Student: The target is a DUF4783 domain-containing protein from a Saprospiraceae bacterium: MMRILRICVFLFLSQLASGQNINGVFEAIRKVDLVALNVLFDNKMEYCYDNQIEFVDKTIALKALKAFLERNAPKSMTPMHKGNSKGDDSNFAIAIMESTNGKKFRFYIYAETIQGKTLVQELRIDKVN

The starting nanobody, numbered sequentially, is: QVQLVESGGGLVQAGASLRLSCAASGSTFDRLVRYMGWYRQAPGKQRELVAAIFVPFGSANYADSVKGRFTISRDRAKNMVYLQMNSLKPEDTAVYYCNFYLRRRREVSESWGQGTQVTVSS

This is the structural model for those sequences.
């Protein structure tokens, strides 16, 4: 009984670690899960909104994203495209966020898996329409 | 490394059109490139953005001074980036530079062409 529970716990934790991927970033954004996003963001990253590109600490990027999501509360987040799913270092994805305020935004994220963790290194948001 | 070569500049009269071309070489640059763009620098002025493509979206952005007159495009098969410049004005006179902005993991870098002169006479 106890040996089986230990094995299940380890397998479950391993599955959780291997389940972290670029789509998990979009789900965390949709939920406005800032705790999850703080783990998923690299310490230094590129943040771009309204064609203003900044290379910043993740605390600055998270603050900017939080303010954006407060003004544009997510209603839905629909994955549209993954770049290069052929197993090289292609780690970007595109999603469309519809806000409860009726506006739509195109999200681009670039992330790399480093030591089994997905780390977001780029976030870009463009207004659609 | 990506190498960029501009062409298509010249002397034209106001109201004319020109098309600038930027030839890019490099086997892996598409996967690393985030922006493909054109900048210009007039004598005594700072270099300014004219137009850029955000490669992952394929979307273009333009300086206000050129909106409606200039169009940026690319030919992925030929590794070319173009700037179609219509209704040229004397204030468009500048050296035009092709620029690629690349990201490799946590490193960012830029590649610049040598520039091509555009002169618009009244």
């Amino acid at each position: 009984m106890m040996r089986i529970l230990r094995i299940c716990v380890f397998l479950f934790l391993s599955q959780l670690a291997s389940g972290q991927n670029i789509n998990g970033v979009f789900e965390a954004i949709r939920k406005v899960d800032l705790v999850a996003l703080n783990v998923l963001f690299d310490n230094k990253m590129e943040y771009c909104y309204d064609n203003q590109i900044e290379f910043v600490d993740k605390t600055i990027a998270l603050k900017a994203l939080k303010a954006f999501l407060e003004r544009n509360a997510p209603k839905s987040m629909t994955p549209m495209h993954k770049g290069n799913s052929k197993g090289d270092d292609s780690n970007f994805a595109i999603a469309i966020m519809e806000s409860t305020n009726g506006k739509k935004f195109r999200f681009y994220i670039y992330a790399e898996t480093i030591q089994g963790k997905t780390l977001v290194q780029e976030l870009r948001i463009d207004k659609v329409n | 490394q990506v190498q960029l070569v501009e062409s298509g500049g010249g002397l034209v009269q106001a109201g004319a059109s020109l098309r600038l071309s930027c030839a890019a070489s490099g086997s892996t640059f598409d996967r690393l490139v985030r922006y493909m763009g054109w900048y210009r620098q007039a004598p005594g002025k700072q270099r300014e953005l004219v137009a850029a493509i955000f490669v992952p979206f394929g979307s273009a952005n333009y300086a206000d001074s050129v909106k409606g007159r200039f169009t940026i495009s690319r030919d992925r098969a030929k590794n070319m980036v173009y700037l179609q410049m219509n209704s040229l004005k004397p204030e468009d006179t500048a050296v035009y530079y092709c620029n690629f902005y690349l990201r490799r993991r946590r490193e960012v870098s830029e590649s610049w062409g040598q520039g091509t002169q555009v002169t618009v006479s009244s």

Tutor: Every structure and effect here is a computer prediction, with no experimental confirmation.

Student: The first step makes two replacements in the binder's CDR3 loop, Y101L and R106K. The starting design, our baseline, has no reliable pose, so the old residues have no known partners. What's the binding verdict?

Tutor: Unfavorable: weaker predicted binding. One replacement removes an aromatic ring and the other keeps a positive charge, but the pose stays uncertain, so contacts can't explain the loss.

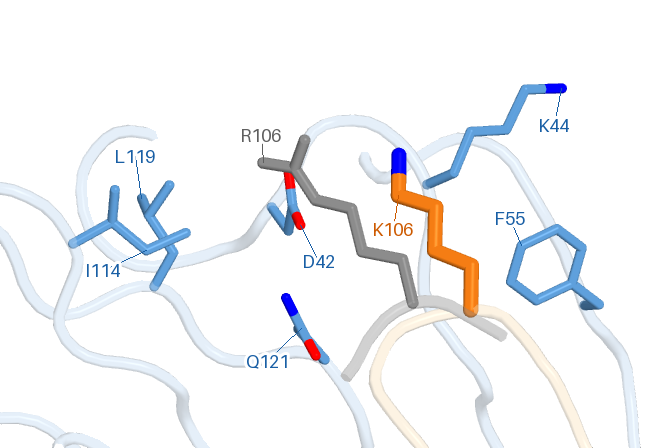
Binder R106K near target D42, K44 and F55, with the old side chain gray, the new one orange and target residues blue. Here and below, any dashes link polar atoms that lie close in one sampled model; the text goes by what most predictions agree on, which may be fewer bonds.

Student: Suppose someone swapped in F54W in CDR2 and R105V in CDR3, whose contacts are also unknown. Would that be an upgrade?

Tutor: No, a predicted downgrade. With a larger ring and one less charge, the binder still finds no settled position.

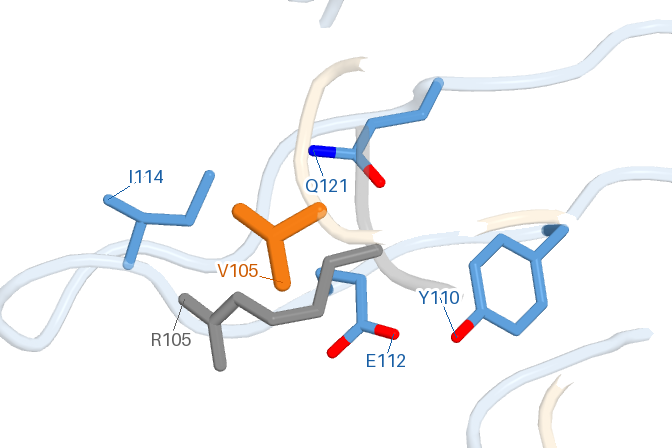
Binder R105V near target Y110, E112 and I114.

Student: Good or bad for binding: P56E and F57I, neighbors in CDR2?

Tutor: Bad, as modelled, and the pose remains unresolved. Losing proline may loosen the loop, but the ring at 57 goes too, so neither can be singled out.

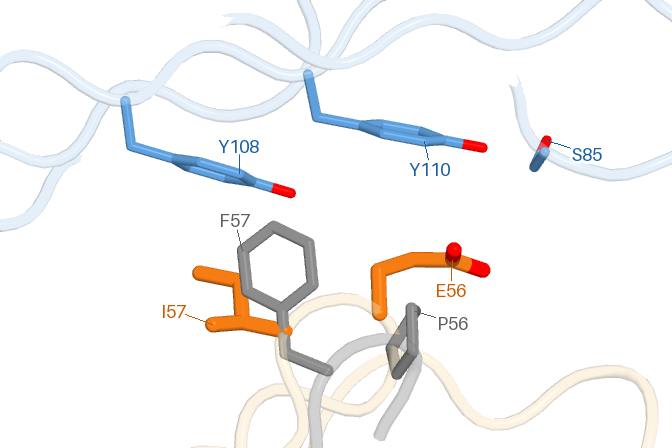
Binder P56E and F57I near target S85, Y108 and Y110, with the old binder overlaid on the new pose.

Student: Estimate whether R103Y with V108P, both in CDR3, improves, impairs or maintains binding.

Tutor: Likely impairs, by the prediction. The loop loses a charge and gains a backbone constraint, with no dependable contacts to show which matters.

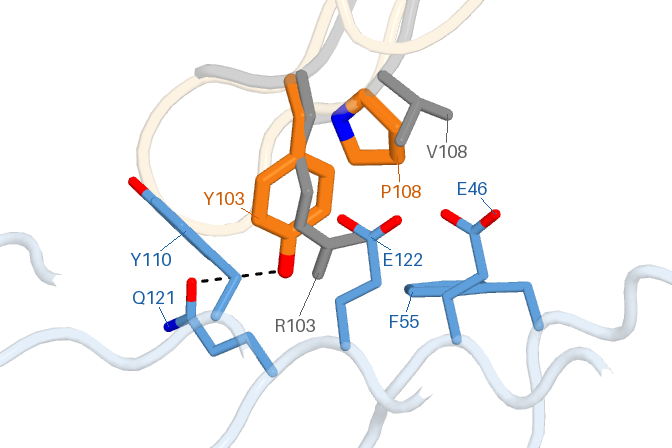
Binder R103Y and V108P near target E46, F55 and E122.

Student: Rank R34F in CDR1 plus R105I in CDR3 against the baseline. Which binds more strongly?

Tutor: The baseline is predicted to. Two arginines become hydrophobic residues and no clear pose emerges. Their charges may be useful, though that is a guess.

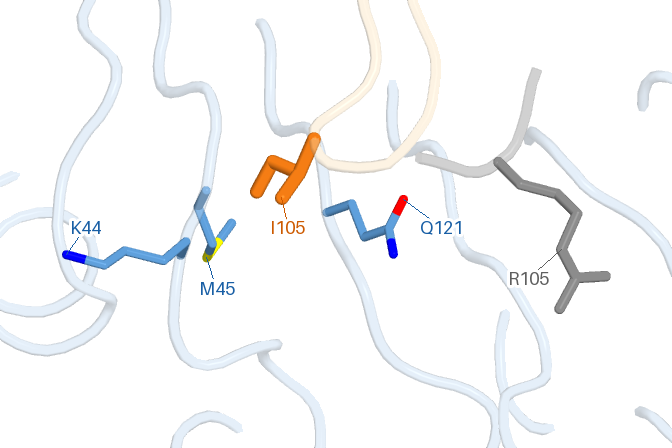
Binder R105I near target K44, M45 and Q121, with the old binder overlaid on the new pose.

Student: What's the verdict on F54Q alone, in CDR2?

Tutor: Unfavorable: weaker computed binding. The loss belongs to this one replacement, so a ring may suit the position better than a polar amide, although the pose is too uncertain to show why.

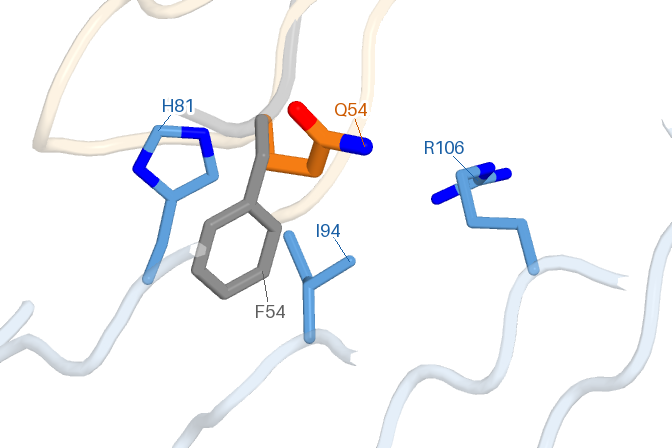
Binder F54Q near target H81, I94 and R106, with the old binder overlaid on the new pose.

Student: Would swapping in F54D and A60T, both in CDR2, be an upgrade?

Tutor: No, a modelled downgrade, again without a trustworthy pose. That fits a preference for phenylalanine at 54, but threonine's share is unknown.

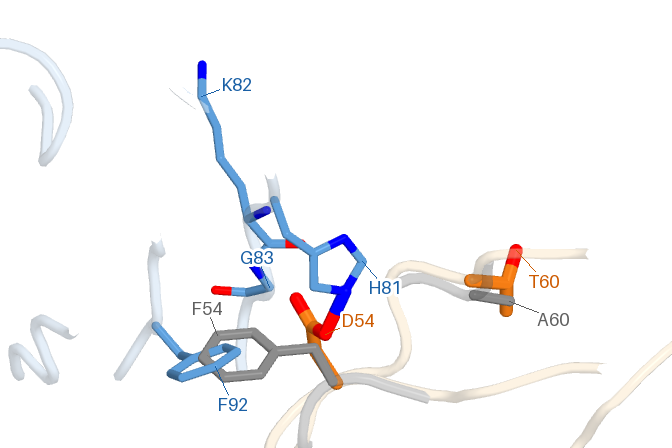
Binder F54D and A60T near target H81, K82 and F92, with the old binder overlaid on the new pose.

Student: Good or bad: R34D in CDR1 with V108N in CDR3?

Tutor: Bad, in the prediction. Reversing the charge at 34 could hurt near an acidic surface, but no placement is firm enough to check.

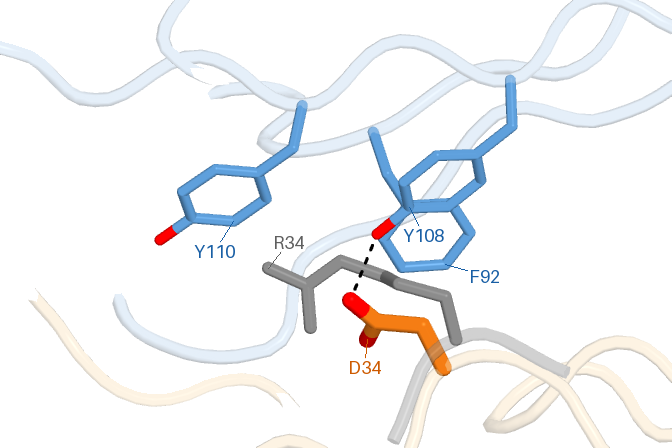
Binder R34D near target F92, Y108 and Y110, with the old binder overlaid on the new pose.

Student: Does R34I in CDR1 with F57P in CDR2 improve, impair or maintain binding?

Tutor: It is expected to impair it, and the pose stays undefined. Every replacement of R34 so far comes with a loss, though always alongside another change.

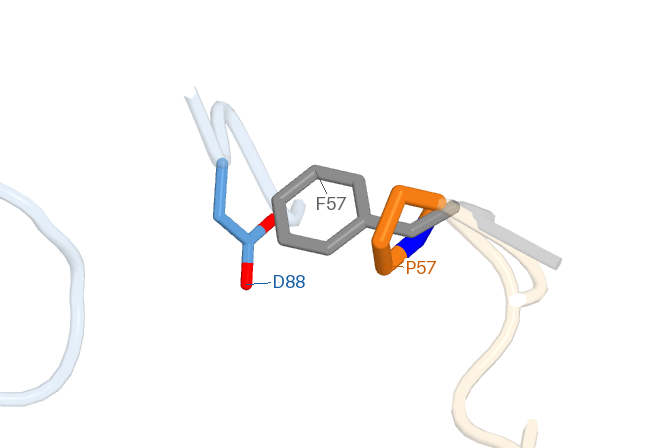
Binder F57P near target D88, with the old binder overlaid on the new pose.

Student: Rank F54Y in CDR2 plus R103A in CDR3 against the baseline.

Tutor: The baseline is stronger, as computed. Tyrosine adds only a hydroxyl, while alanine removes a long charged side chain, but there are no reliable contacts to separate their effects.

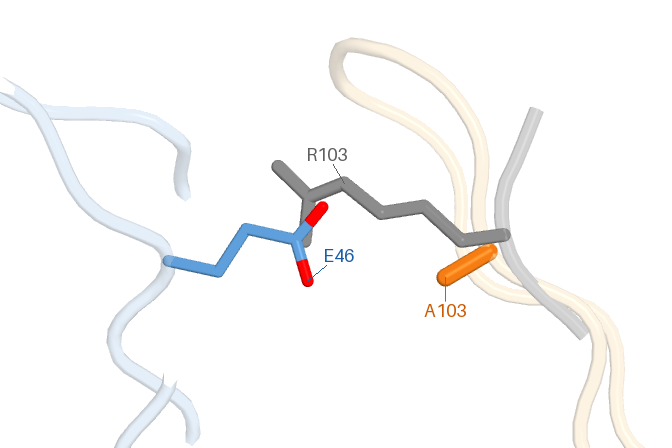
Binder R103A near target E46, with the old binder overlaid on the new pose.

Student: What's the verdict on Y35H in CDR1 with F54L in CDR2?

Tutor: Unfavorable: weaker modelled binding. Both side chains shrink, which might cost packing surface, but the binder's placement remains doubtful.

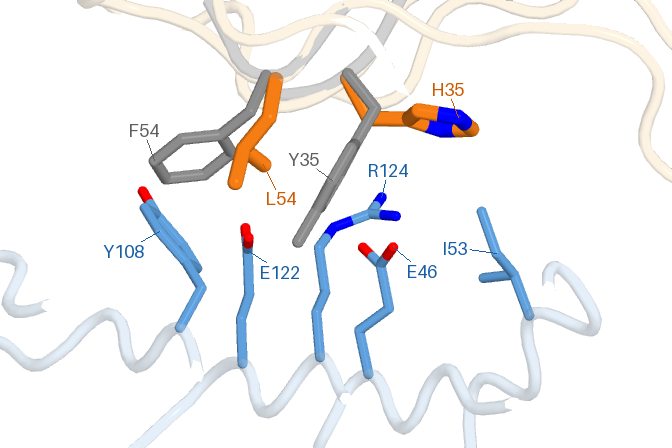
Binder Y35H and F54L near target I53, Y108 and R124, with the old binder overlaid on the new pose.

Student: Suppose F54L came with R103S in CDR3 instead. An upgrade?

Tutor: No, a predicted downgrade with no settled pose. Nothing tried at 54, whether aromatic, aliphatic or polar, gives a design that beats the original.

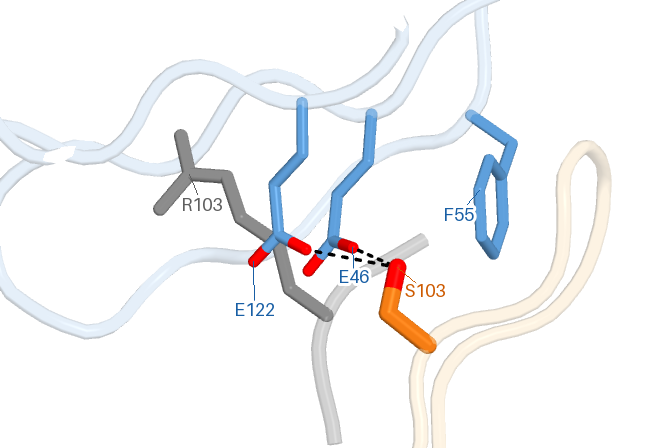
Binder R103S near target E46, F55 and E122, with the old binder overlaid on the new pose.

Student: Good or bad: S59G in CDR2 with R103Y in CDR3?

Tutor: Bad, as computed, and the interface is still undefined. Each design lacking R103 fares worse, which suggests, without isolating it, that this arginine is useful.

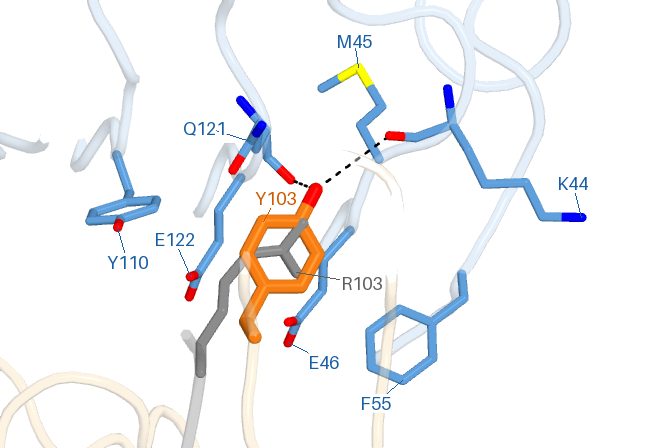
Binder R103Y near target E46, F55 and E122.

Student: The baseline is still the starting design, with no known contacts. Estimate the effect of Y101R and E107V in CDR3.

Tutor: They likely improve binding, by the prediction, and both enter the baseline. A credible pose appears, in which binder R101 forms a salt bridge with target E46 and binder V107 makes no lasting contact. Adding a positive charge and removing a negative one may both suit an acidic patch, so neither gets sole credit.

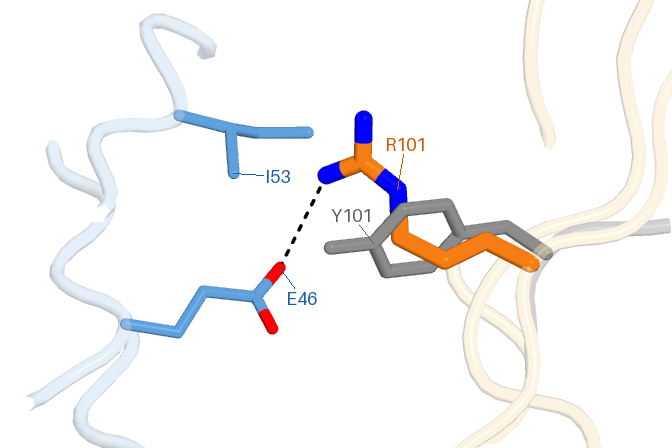
Binder Y101R near target E46 and I53.

Student: Binder S59, in CDR2, only grazes target D126. Rank S59I against the new baseline.

Tutor: They look equivalent in predicted binding, so serine stays. Isoleucine just brushes target R106, R124 and D126. Binder L49 gains packing against target I53, and binder N61 a hydrogen bond to target R124. Meanwhile binder R34, P56 and F57 lose packing against target Y110, Y108 and R106, respectively. The gains and losses plausibly cancel.

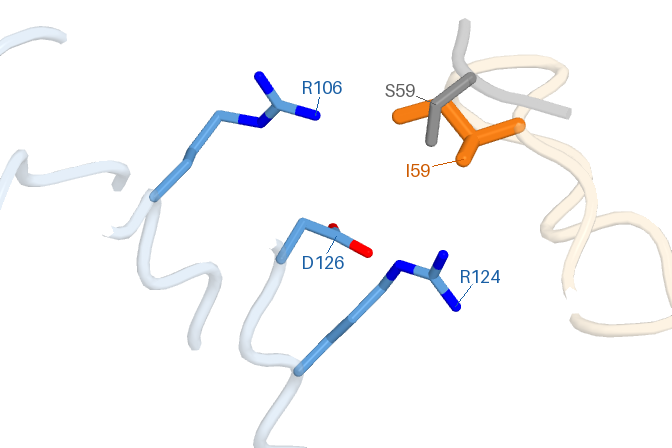
Binder S59I near target R106, R124 and D126.

Student: Binder R31, in CDR1, rests against target K86. What's the verdict on R31F?

Tutor: Favorable: much stronger predicted binding, and it joins the baseline. The phenylalanine has no consistent target contact at this stage, so new contacts don't explain the gain. Removing a positive charge beside a lysine may relieve repulsion.

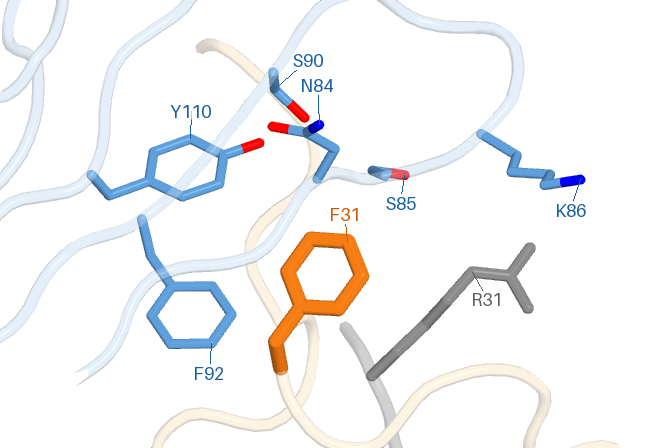
Binder R31F near target K86, F92 and Y110.

Student: Binder F57, in CDR2, lies against target I94, R106, F107, Y108, R124 and D126. Would F57Y be an upgrade?

Tutor: No, a predicted downgrade, so phenylalanine stays. Tyrosine keeps only target I94, R106 and Y108. Binder R34 also loses its packing on target Y108, and binder R105 loses its backbone hydrogen bond to target Y110 and its packing on E112. Binder R103 gains a hydrogen bond to target Q121, and binder R106 meets target I114, but these evidently don't compensate. The added hydroxyl may fit poorly in a snug site and shift the whole binder.

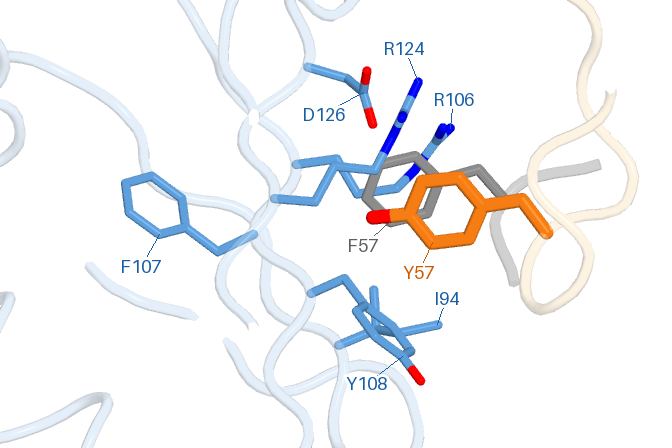
Binder F57Y near target I94, R106, F107, Y108, R124 and D126.

Student: Binder L32, in CDR1, lightly touches target S85 and Y110, while A60, in CDR2, has no regular partner. Good or bad: L32F with A60T?

Tutor: Good, as modelled, and both are kept. Binder F32 packs against target D88, while T60 still has no steady partner. Binder F31 now sits against target Y110, and binder R104 against target D88. The larger ring may help seat CDR1 and CDR3, but a contribution from threonine can't be excluded.

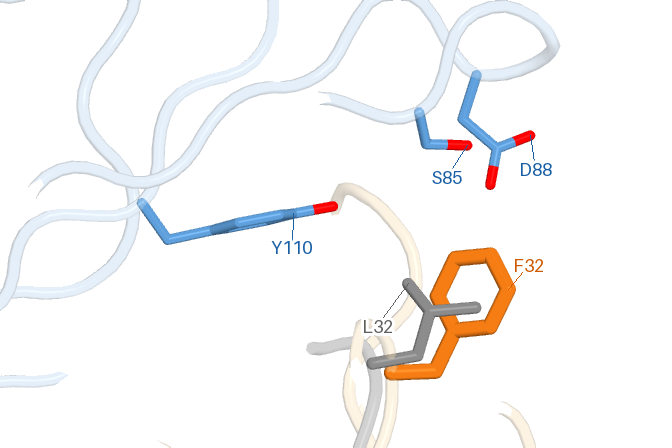
Binder L32F near target S85, D88 and Y110.

Student: Which design is best overall?

Tutor: This last one, carrying R31F, L32F, A60T, Y101R and E107V. It has a confident modelled interface and far stronger predicted binding than the start.

Its sequence is: QVQLVESGGGLVQAGASLRLSCAASGSTFDFFVRYMGWYRQAPGKQRELVAAIFVPFGSTNYADSVKGRFTISRDRAKNMVYLQMNSLKPEDTAVYYCNFRLRRRRVVSESWGQGTQVTVSS

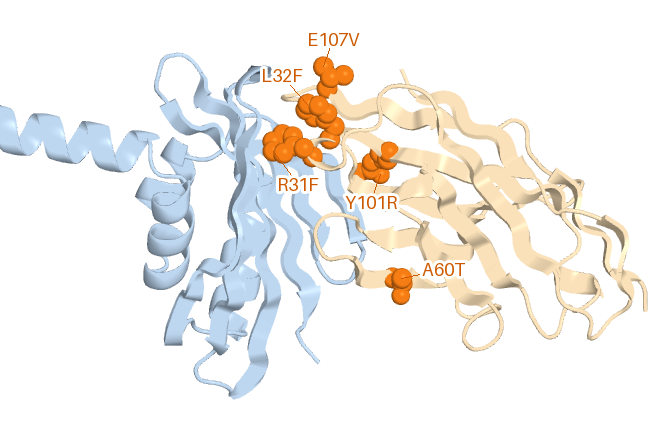
The whole final complex, with the target pale blue, the binder pale orange and side chains that differ from the start as orange spheres.

Student: So what does this target want from a binder?

Tutor: The predictions favor arginines facing its acidic residues. In CDR3, binder R101 forms a salt bridge with target E46, R103 with E46 and E122, R104 with D88, R105 with E112, and R106 with D42. Binder R34, in CDR1, also pairs with target E122 and hydrogen-bonds to target Y108.

They also favor rings lying against the target's strands. Binder F31 ends up covering target N84, S85, S90, F92 and Y110, and binder F32 meets the nearby D88. Binder F54 and P56 pack against target Y108, while F57 spans the patch from target I94 to D126. Polar contacts complete the fit, with hydrogen bonds from binder Y35 to target R124 and from binder S59 to target D126.

They argue against arginine at binder position 31, beside target K86, and against tyrosine at 57 or glutamine at 54. Isoleucine at 59 brings no predicted benefit. Replacing binder R34, R103 or R105 also looks unwise, though that evidence comes from paired replacements in designs without a reliable pose.